Biochemist: A glutamate on one of the target's helices meets an arginine, a threonine and a leucine of the starting antibody Fv. The target is a DUF721 domain-containing protein from the Parcubacteria group, possibly just one domain of it.

Target sequence: MTIHHISALLSKSIRQAGIEPQIRGARVIEQFHEIVLEIMGEAIAKKVNAQYIKNGTLTVAVFSSVVGQELKLREREILQRINGSSKNPTIERLRFLV

Starting Fv: VH: QVQLVQSGAEVKKPGASVKVSCKASGYSILSNRIHWVRQAPGQGLEWMGEIFPFLNTANYNEKFKSRVTMTRDTSTSTVYMELSSLRSEDTAVYYCARKKLGIPPSLWGQGTTVTVSS VL: DIQMTQSPSSLSASVGDRVTITCRASQGINKELAWYQQKPGKAPKLLIYSASTLQTGVPSRFSGSGSGTDFTFTISSLQPEDIATYYCQQGYSDLPTFGQGTKLEIK

What surrounds that glutamate?

Structural biologist: It is target E30, numbering each chain sequentially, with no antibody scheme. VH R33 forms salt bridges with it and target E34, while VH F52 and F54 lie against target H33 and L37. VL reaches target R27 and K87. Every structure and outcome here is computed, and nothing is measured.

Biochemist: What does VH F54W, in CDR-H2, do?

Structural biologist: It is predicted to destabilize the complex severely. The phenylalanine rests among target H33, L37, A45 and K46, whereas the tryptophan variant cannot be placed reliably. The larger ring may not fit there.

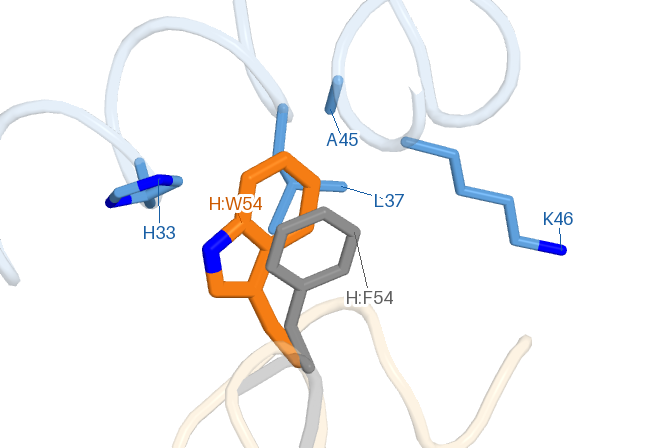
VH F54W overlaid on the earlier pose, with the old side chain gray, the new one orange, and target H33, L37, A45 and K46 blue. The close-ups each come from a single predicted structure, whose polar contacts are dashed; the text counts only contacts that most of the models share.

Biochemist: And VH L101P, in CDR-H3?

Structural biologist: That variant underperforms badly in silico. The leucine only grazes target E34, I35 and E38, yet proline leaves no dependable binding geometry. Such light contacts hardly explain it, so proline may be distorting the loop's backbone.

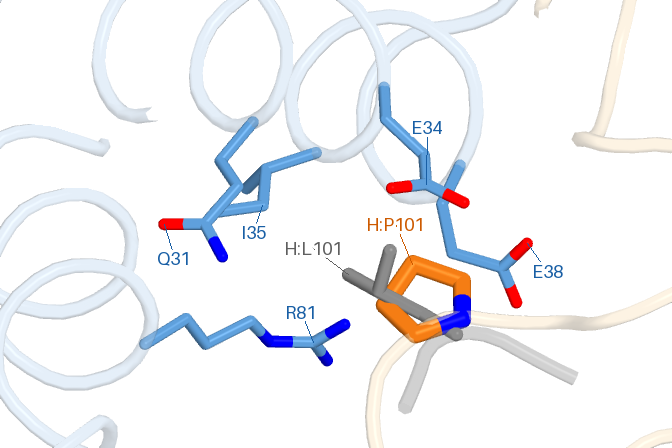
VH L101P with target Q31, E34, I35, E38 and R81.

Biochemist: How does VH F54Q fare?

Structural biologist: It is predicted to be deleterious. The ring's fit against target H33, L37, A45 and K46 gives way to an uncertain pose. A flexible, polar amide probably covers that surface poorly.

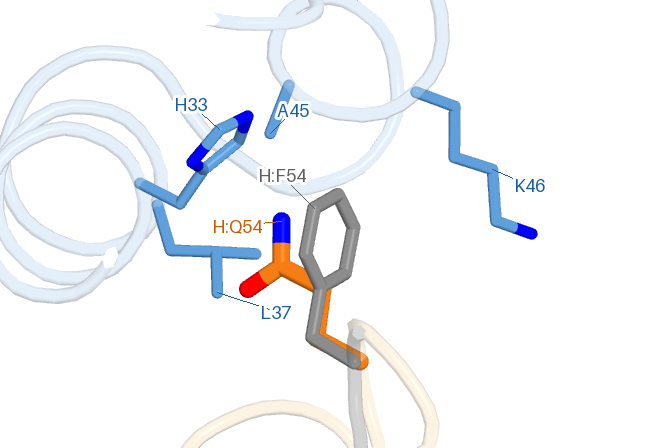
VH F54Q overlaid on the earlier pose, beside target H33, L37, A45 and K46.

Biochemist: What about VH L30I, F52W and T57S together?

Structural biologist: They underperform the starting design in silico. Originally VH L30 touches target E42, VH F52 lies on target H33, E34 and L37, and VH T57 hydrogen-bonds to target E30. The variant has no trustworthy placement, and no single swap can be blamed.

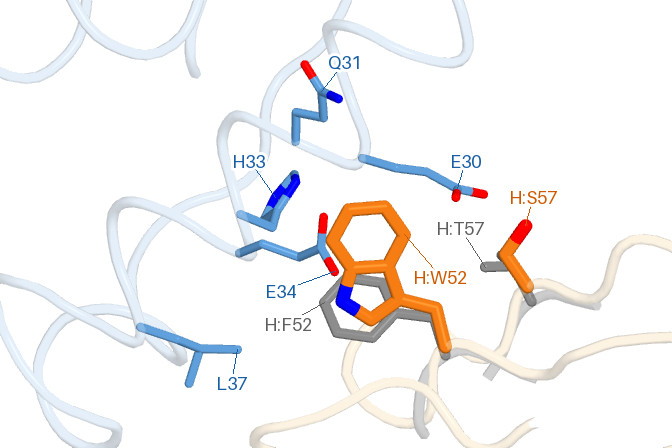
VH F52W and T57S overlaid on the earlier pose, near target E30, H33, E34 and L37.

Biochemist: What happens with VL D94W, in CDR-L3?

Structural biologist: It outperforms the start in silico and becomes the reference, the design that subsequent swaps build on. The aspartate's salt bridge with target R27 is replaced by tryptophan packing against target R27 and K87, plausibly because a broad ring suits long, cationic side chains. Target R27 also gains a salt bridge from VH E50 and contact with VH N59. Against that, VH E50 sits near the like-charged target E30, and VL Y92 loses its backbone hydrogen bond to target K87.

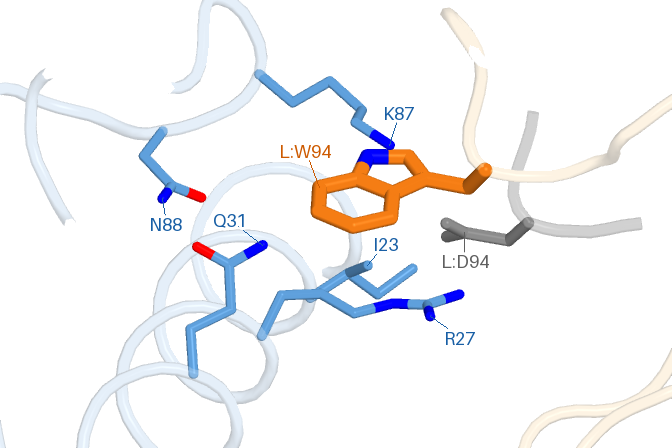
VL D94W with target I23, R27, Q31, K87 and N88.

Biochemist: And the charge reversal VH K100D, in CDR-H3?

Structural biologist: The swap is predicted to destabilize the complex. Neither side chain keeps a lasting contact with the target, so the contacts do not explain why.

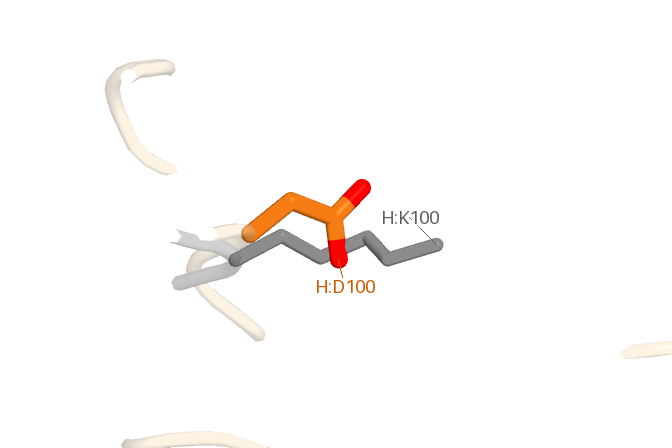
VH K100D, with no target residue near enough to draw.

Biochemist: How about VH R33I with VL E32Q and G91S?

Structural biologist: That combination is predicted to be strongly deleterious. In the reference, VH R33 pairs with target E30 and E34, VL E32 brushes target S86, and VL G91 has a backbone hydrogen bond to target K87. The variant's pose is unresolved. Depriving the glutamates of a polar partner may contribute, though that swap is not isolated.

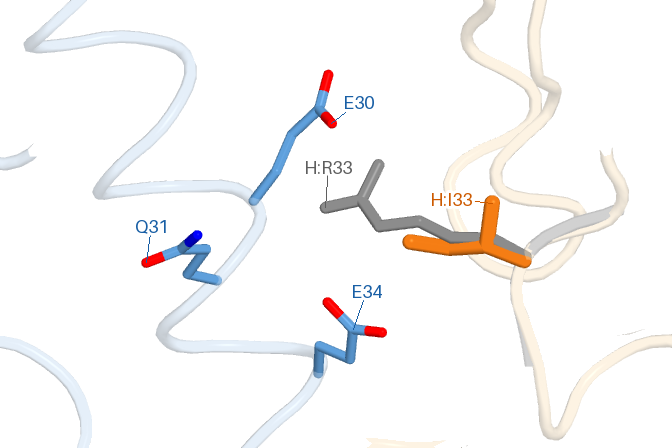
VH R33I overlaid on the earlier pose, with target E30, Q31 and E34.

Biochemist: What do VH L30H, R33K and N59T give?

Structural biologist: Together they are predicted to be about neutral, so the reference stays. VH K33 lies against target E30 and E34 but keeps only the E30 salt bridge. VH H30 has less contact with target E42 than leucine does, and VH T59 gives up the asparagine's packing on target R27 and hydrogen bond to E30. These losses are either tolerated or offset in ways the contacts do not show.

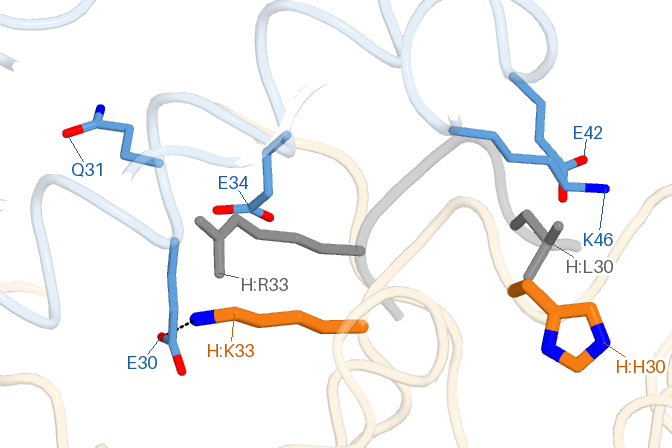
VH R33K and L30H with target E30, E34, E42 and K46.

Biochemist: And VL Y92F, S93Y and W94Y, all in CDR-L3?

Structural biologist: This variant underperforms by a wide margin in silico. VL Y94 touches target I23 instead of R27 and K87, and VH N59 also loses target R27. VL F92 gains packing and a backbone hydrogen bond at target K87, while position 93 still only skims it. Reduced cover of R27 is a possible cause, but the swaps come together.

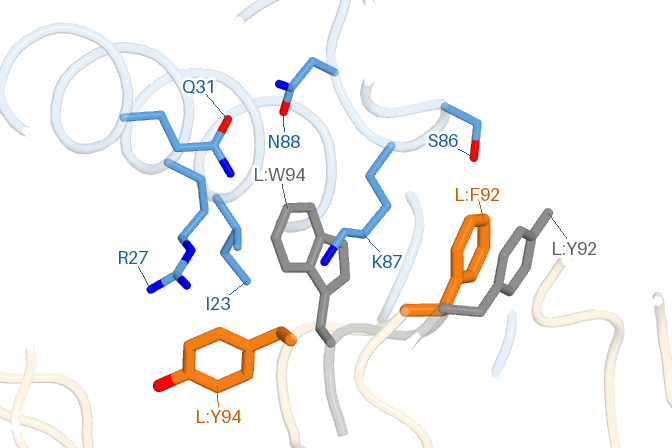
VL W94Y and Y92F with target I23, R27, S86 and K87.

Biochemist: What does VH F54L do?

Structural biologist: It is predicted to destabilize the complex greatly. No reliable pose replaces the ring's seat on target H33, L37, A45 and K46, which suggests that hydrophobicity alone is insufficient.

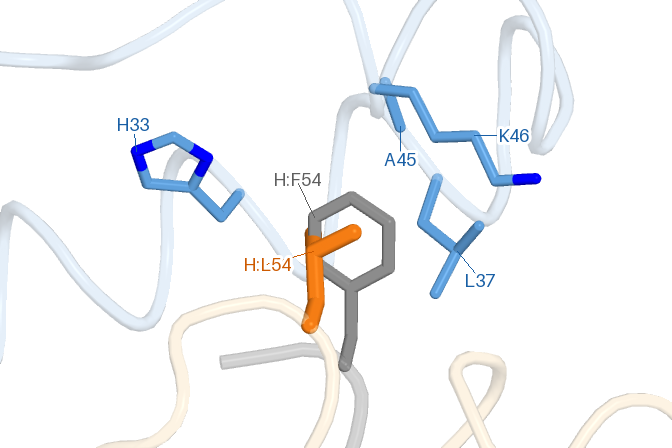
VH F54L with target H33, L37, A45 and K46.

Biochemist: And VH F54Q, now alongside VL W94?

Structural biologist: Here it is predicted to be strongly deleterious. The pose is again uncertain without the ring against target H33 and L37, so the VL tryptophan apparently cannot compensate.

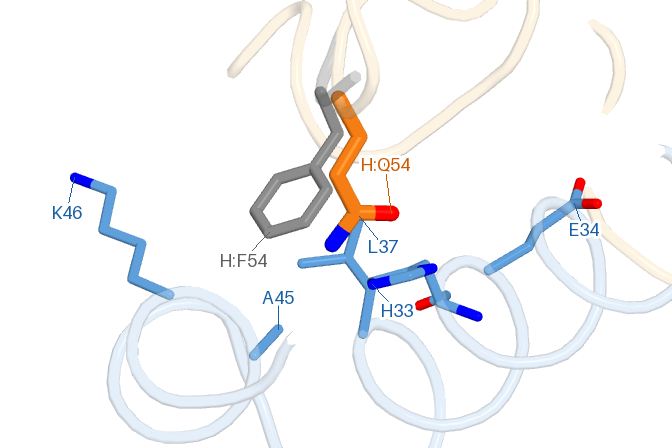
VH F54Q overlaid on the earlier pose, near target H33, E34, L37, A45 and K46.

Biochemist: What about VH F54M?

Structural biologist: Methionine heavily underperforms phenylalanine in silico, with no convincing placement on the same patch. Taken with tryptophan, glutamine and leucine, it suggests that the site favors a flat ring of about phenylalanine's size.

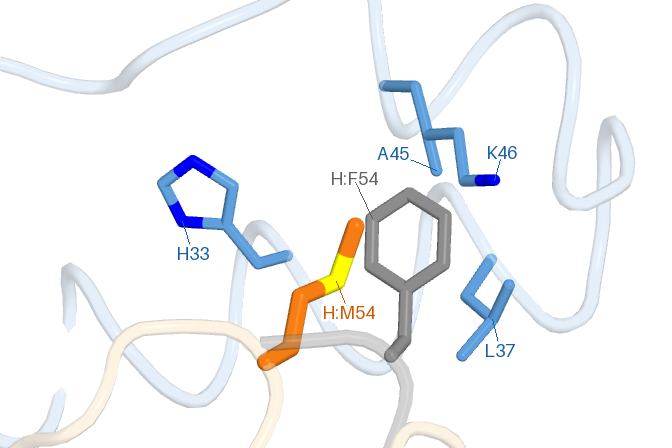
VH F54M with target H33, L37, A45 and K46.

Biochemist: How does VH L30K, in CDR-H1, fare?

Structural biologist: It is predicted to be deleterious. Where leucine simply rests against target E42, lysine makes a salt bridge. However, it also approaches the positive target K46, and VH F54 loses its packing on target H33. Those costs may outweigh the new ion pair.

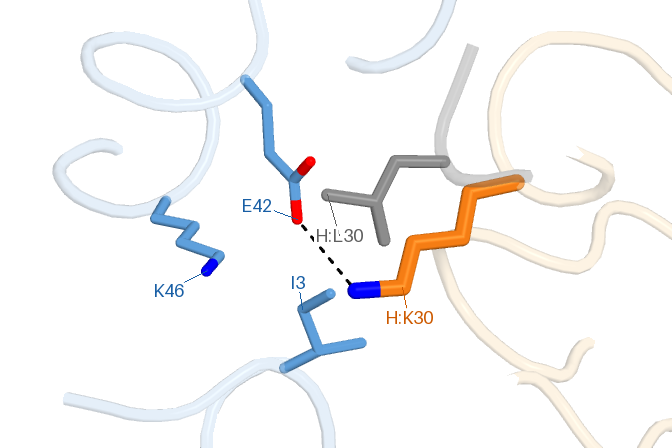
VH L30K with target I3, E42 and K46.

Biochemist: And VL G91S by itself?

Structural biologist: The prediction is roughly neutral, and the swap is not kept. Both residues make the backbone hydrogen bond to target K87, which a small side chain apparently leaves undisturbed.

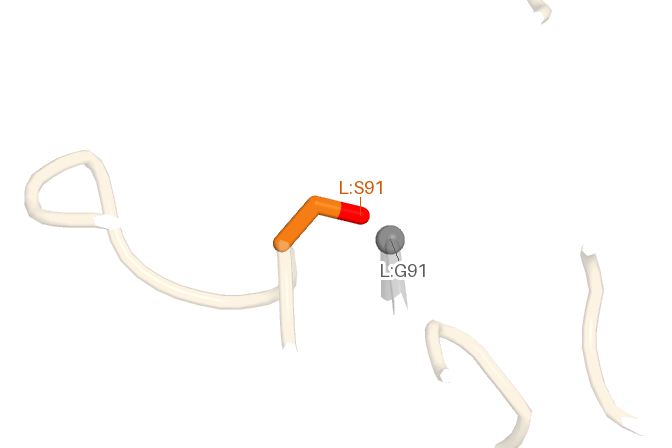
VL G91S, with no target residue near enough to draw.

Biochemist: What comes of VH N59H, in CDR-H2?

Structural biologist: It is predicted to stabilize the complex and joins the reference. Histidine retains the packing on target R27 and the hydrogen bond to target E30, and also lies against E30. Its ring seems to add surface while preserving the polar interaction.

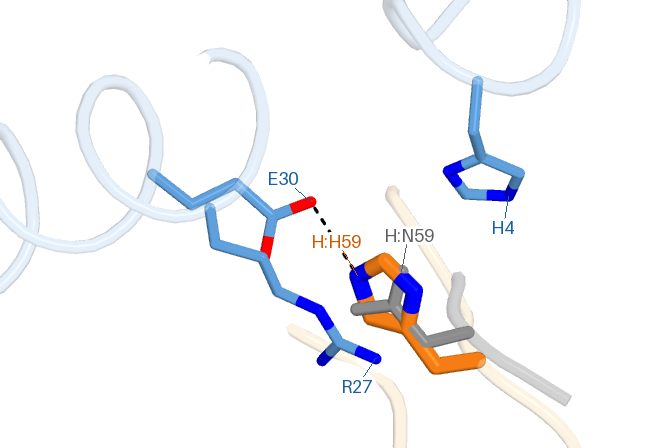
VH N59H with target H4, R27 and E30.

Biochemist: And VH R33Y, in CDR-H1?

Structural biologist: That swap is predicted to be beneficial and is carried forward. The salt bridges to target E30 and E34 go, but tyrosine lies against both and hydrogen-bonds to E30. Target E34 gains a hydrogen bond from VH N32, and a backbone one from VH L101 in place of packing, while VH F52 loses target L37. Neutral donors may therefore satisfy these glutamates without a countercharge.

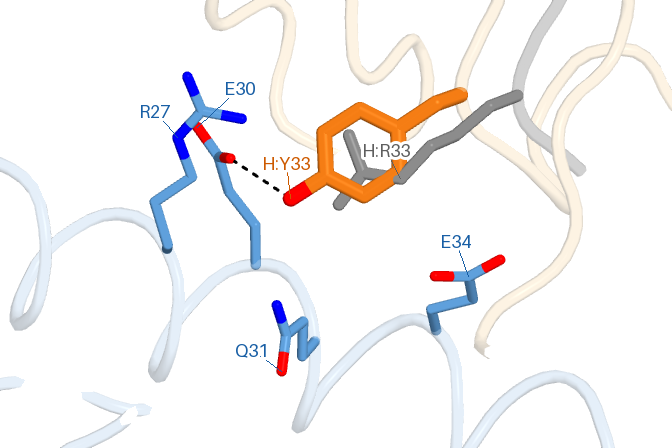
VH R33Y with target R27, E30, Q31 and E34.

Biochemist: What about VH F52S and T57A with VL G91D?

Structural biologist: In silico, the variant underperforms severely. The swaps remove the VH F52 ring from target E30, H33 and E34, delete the VH T57 hydroxyl that bonds to E30, and add charge where VL G91 bonds to target K87. No credible pose emerges, and their separate effects are unknown.

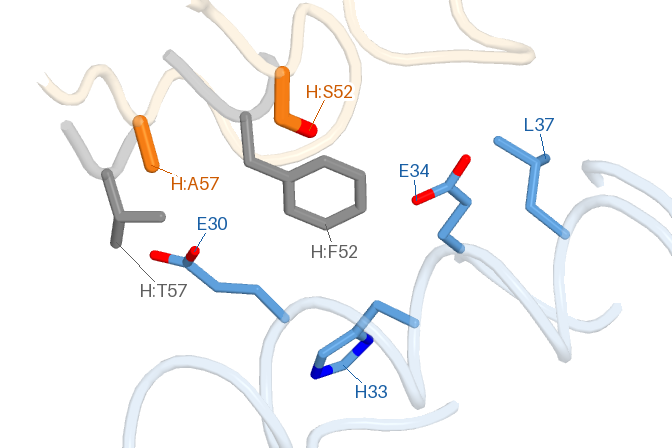
VH F52S and T57A with target E30, H33, E34 and L37.

Biochemist: And VL G91Q, Y92H and S93Y?

Structural biologist: They outperform the reference in silico and are kept. VL Q91 loses the backbone hydrogen bond to target K87 and only brushes target R24. Its neighbors, previously marginal, now both pack against K87, with VL H92 adding a backbone hydrogen bond to target R24 and VL Y93 reaching target E20.

Elsewhere, VH Y33 gains target Q31 and VH L101 gains target R81. VH H59 releases target R27, VL W94 releases target K87, and VH E50 comes close to target E30. The loop seems to settle differently, and the credit belongs to the set.

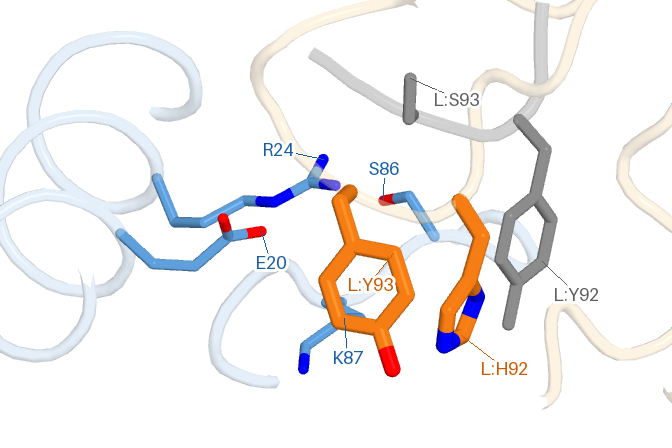
VL Y92H and S93Y with target E20, R24, S86 and K87.

Biochemist: Which design is best overall?

Structural biologist: That last one, which far outperforms the start in silico and has a confidently predicted interface. It carries VH R33Y and N59H with VL G91Q, Y92H, S93Y and D94W.

Its sequence: VH: QVQLVQSGAEVKKPGASVKVSCKASGYSILSNYIHWVRQAPGQGLEWMGEIFPFLNTAHYNEKFKSRVTMTRDTSTSTVYMELSSLRSEDTAVYYCARKKLGIPPSLWGQGTTVTVSS VL: DIQMTQSPSSLSASVGDRVTITCRASQGINKELAWYQQKPGKAPKLLIYSASTLQTGVPSRFSGSGSGTDFTFTISSLQPEDIATYYCQQQHYWLPTFGQGTKLEIK

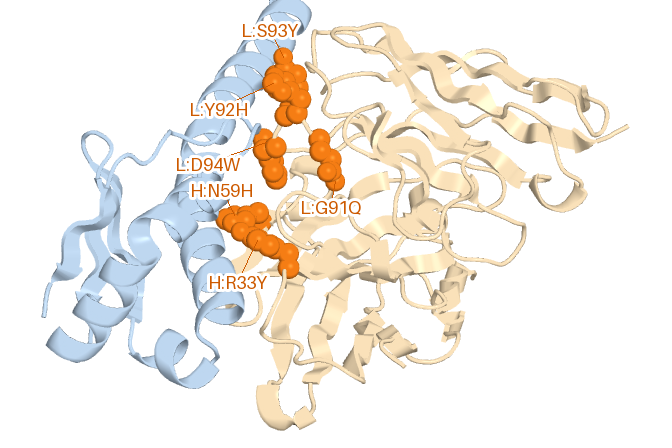
The whole final complex, with the target pale blue, the binder pale orange, and side chains that differ from the start as orange spheres.

Biochemist: So what does this target want from a binder?

Structural biologist: The predictions favor rings and hydrogen-bond donors around target E30 and E34. VH Y33, T57 and H59 bond to E30, VH N32 and the L101 backbone bond to E34, and VH F52 and L55 cover target E30 and H33. Next door, the patch of target H33, L37, A45 and K46 prefers phenylalanine at VH 54 to every replacement tried.

In VL, they favor tryptophan at 94, which ends up against target I19, E20 and I23, with backbone hydrogen bonds to E20 and R27. VL Q91, H92 and Y93 are favored as a group near target E20, R24 and K87, while VH E50 pairs with target R27.

They argue against replacing VH F54, and against proline at VH 101, aspartate at VH 100 or lysine at VH 30, beside target K46. Combinations that alter VH F52 and T57, put isoleucine at VH 33 or replace VL W94 are also disfavored, although the blame there is shared.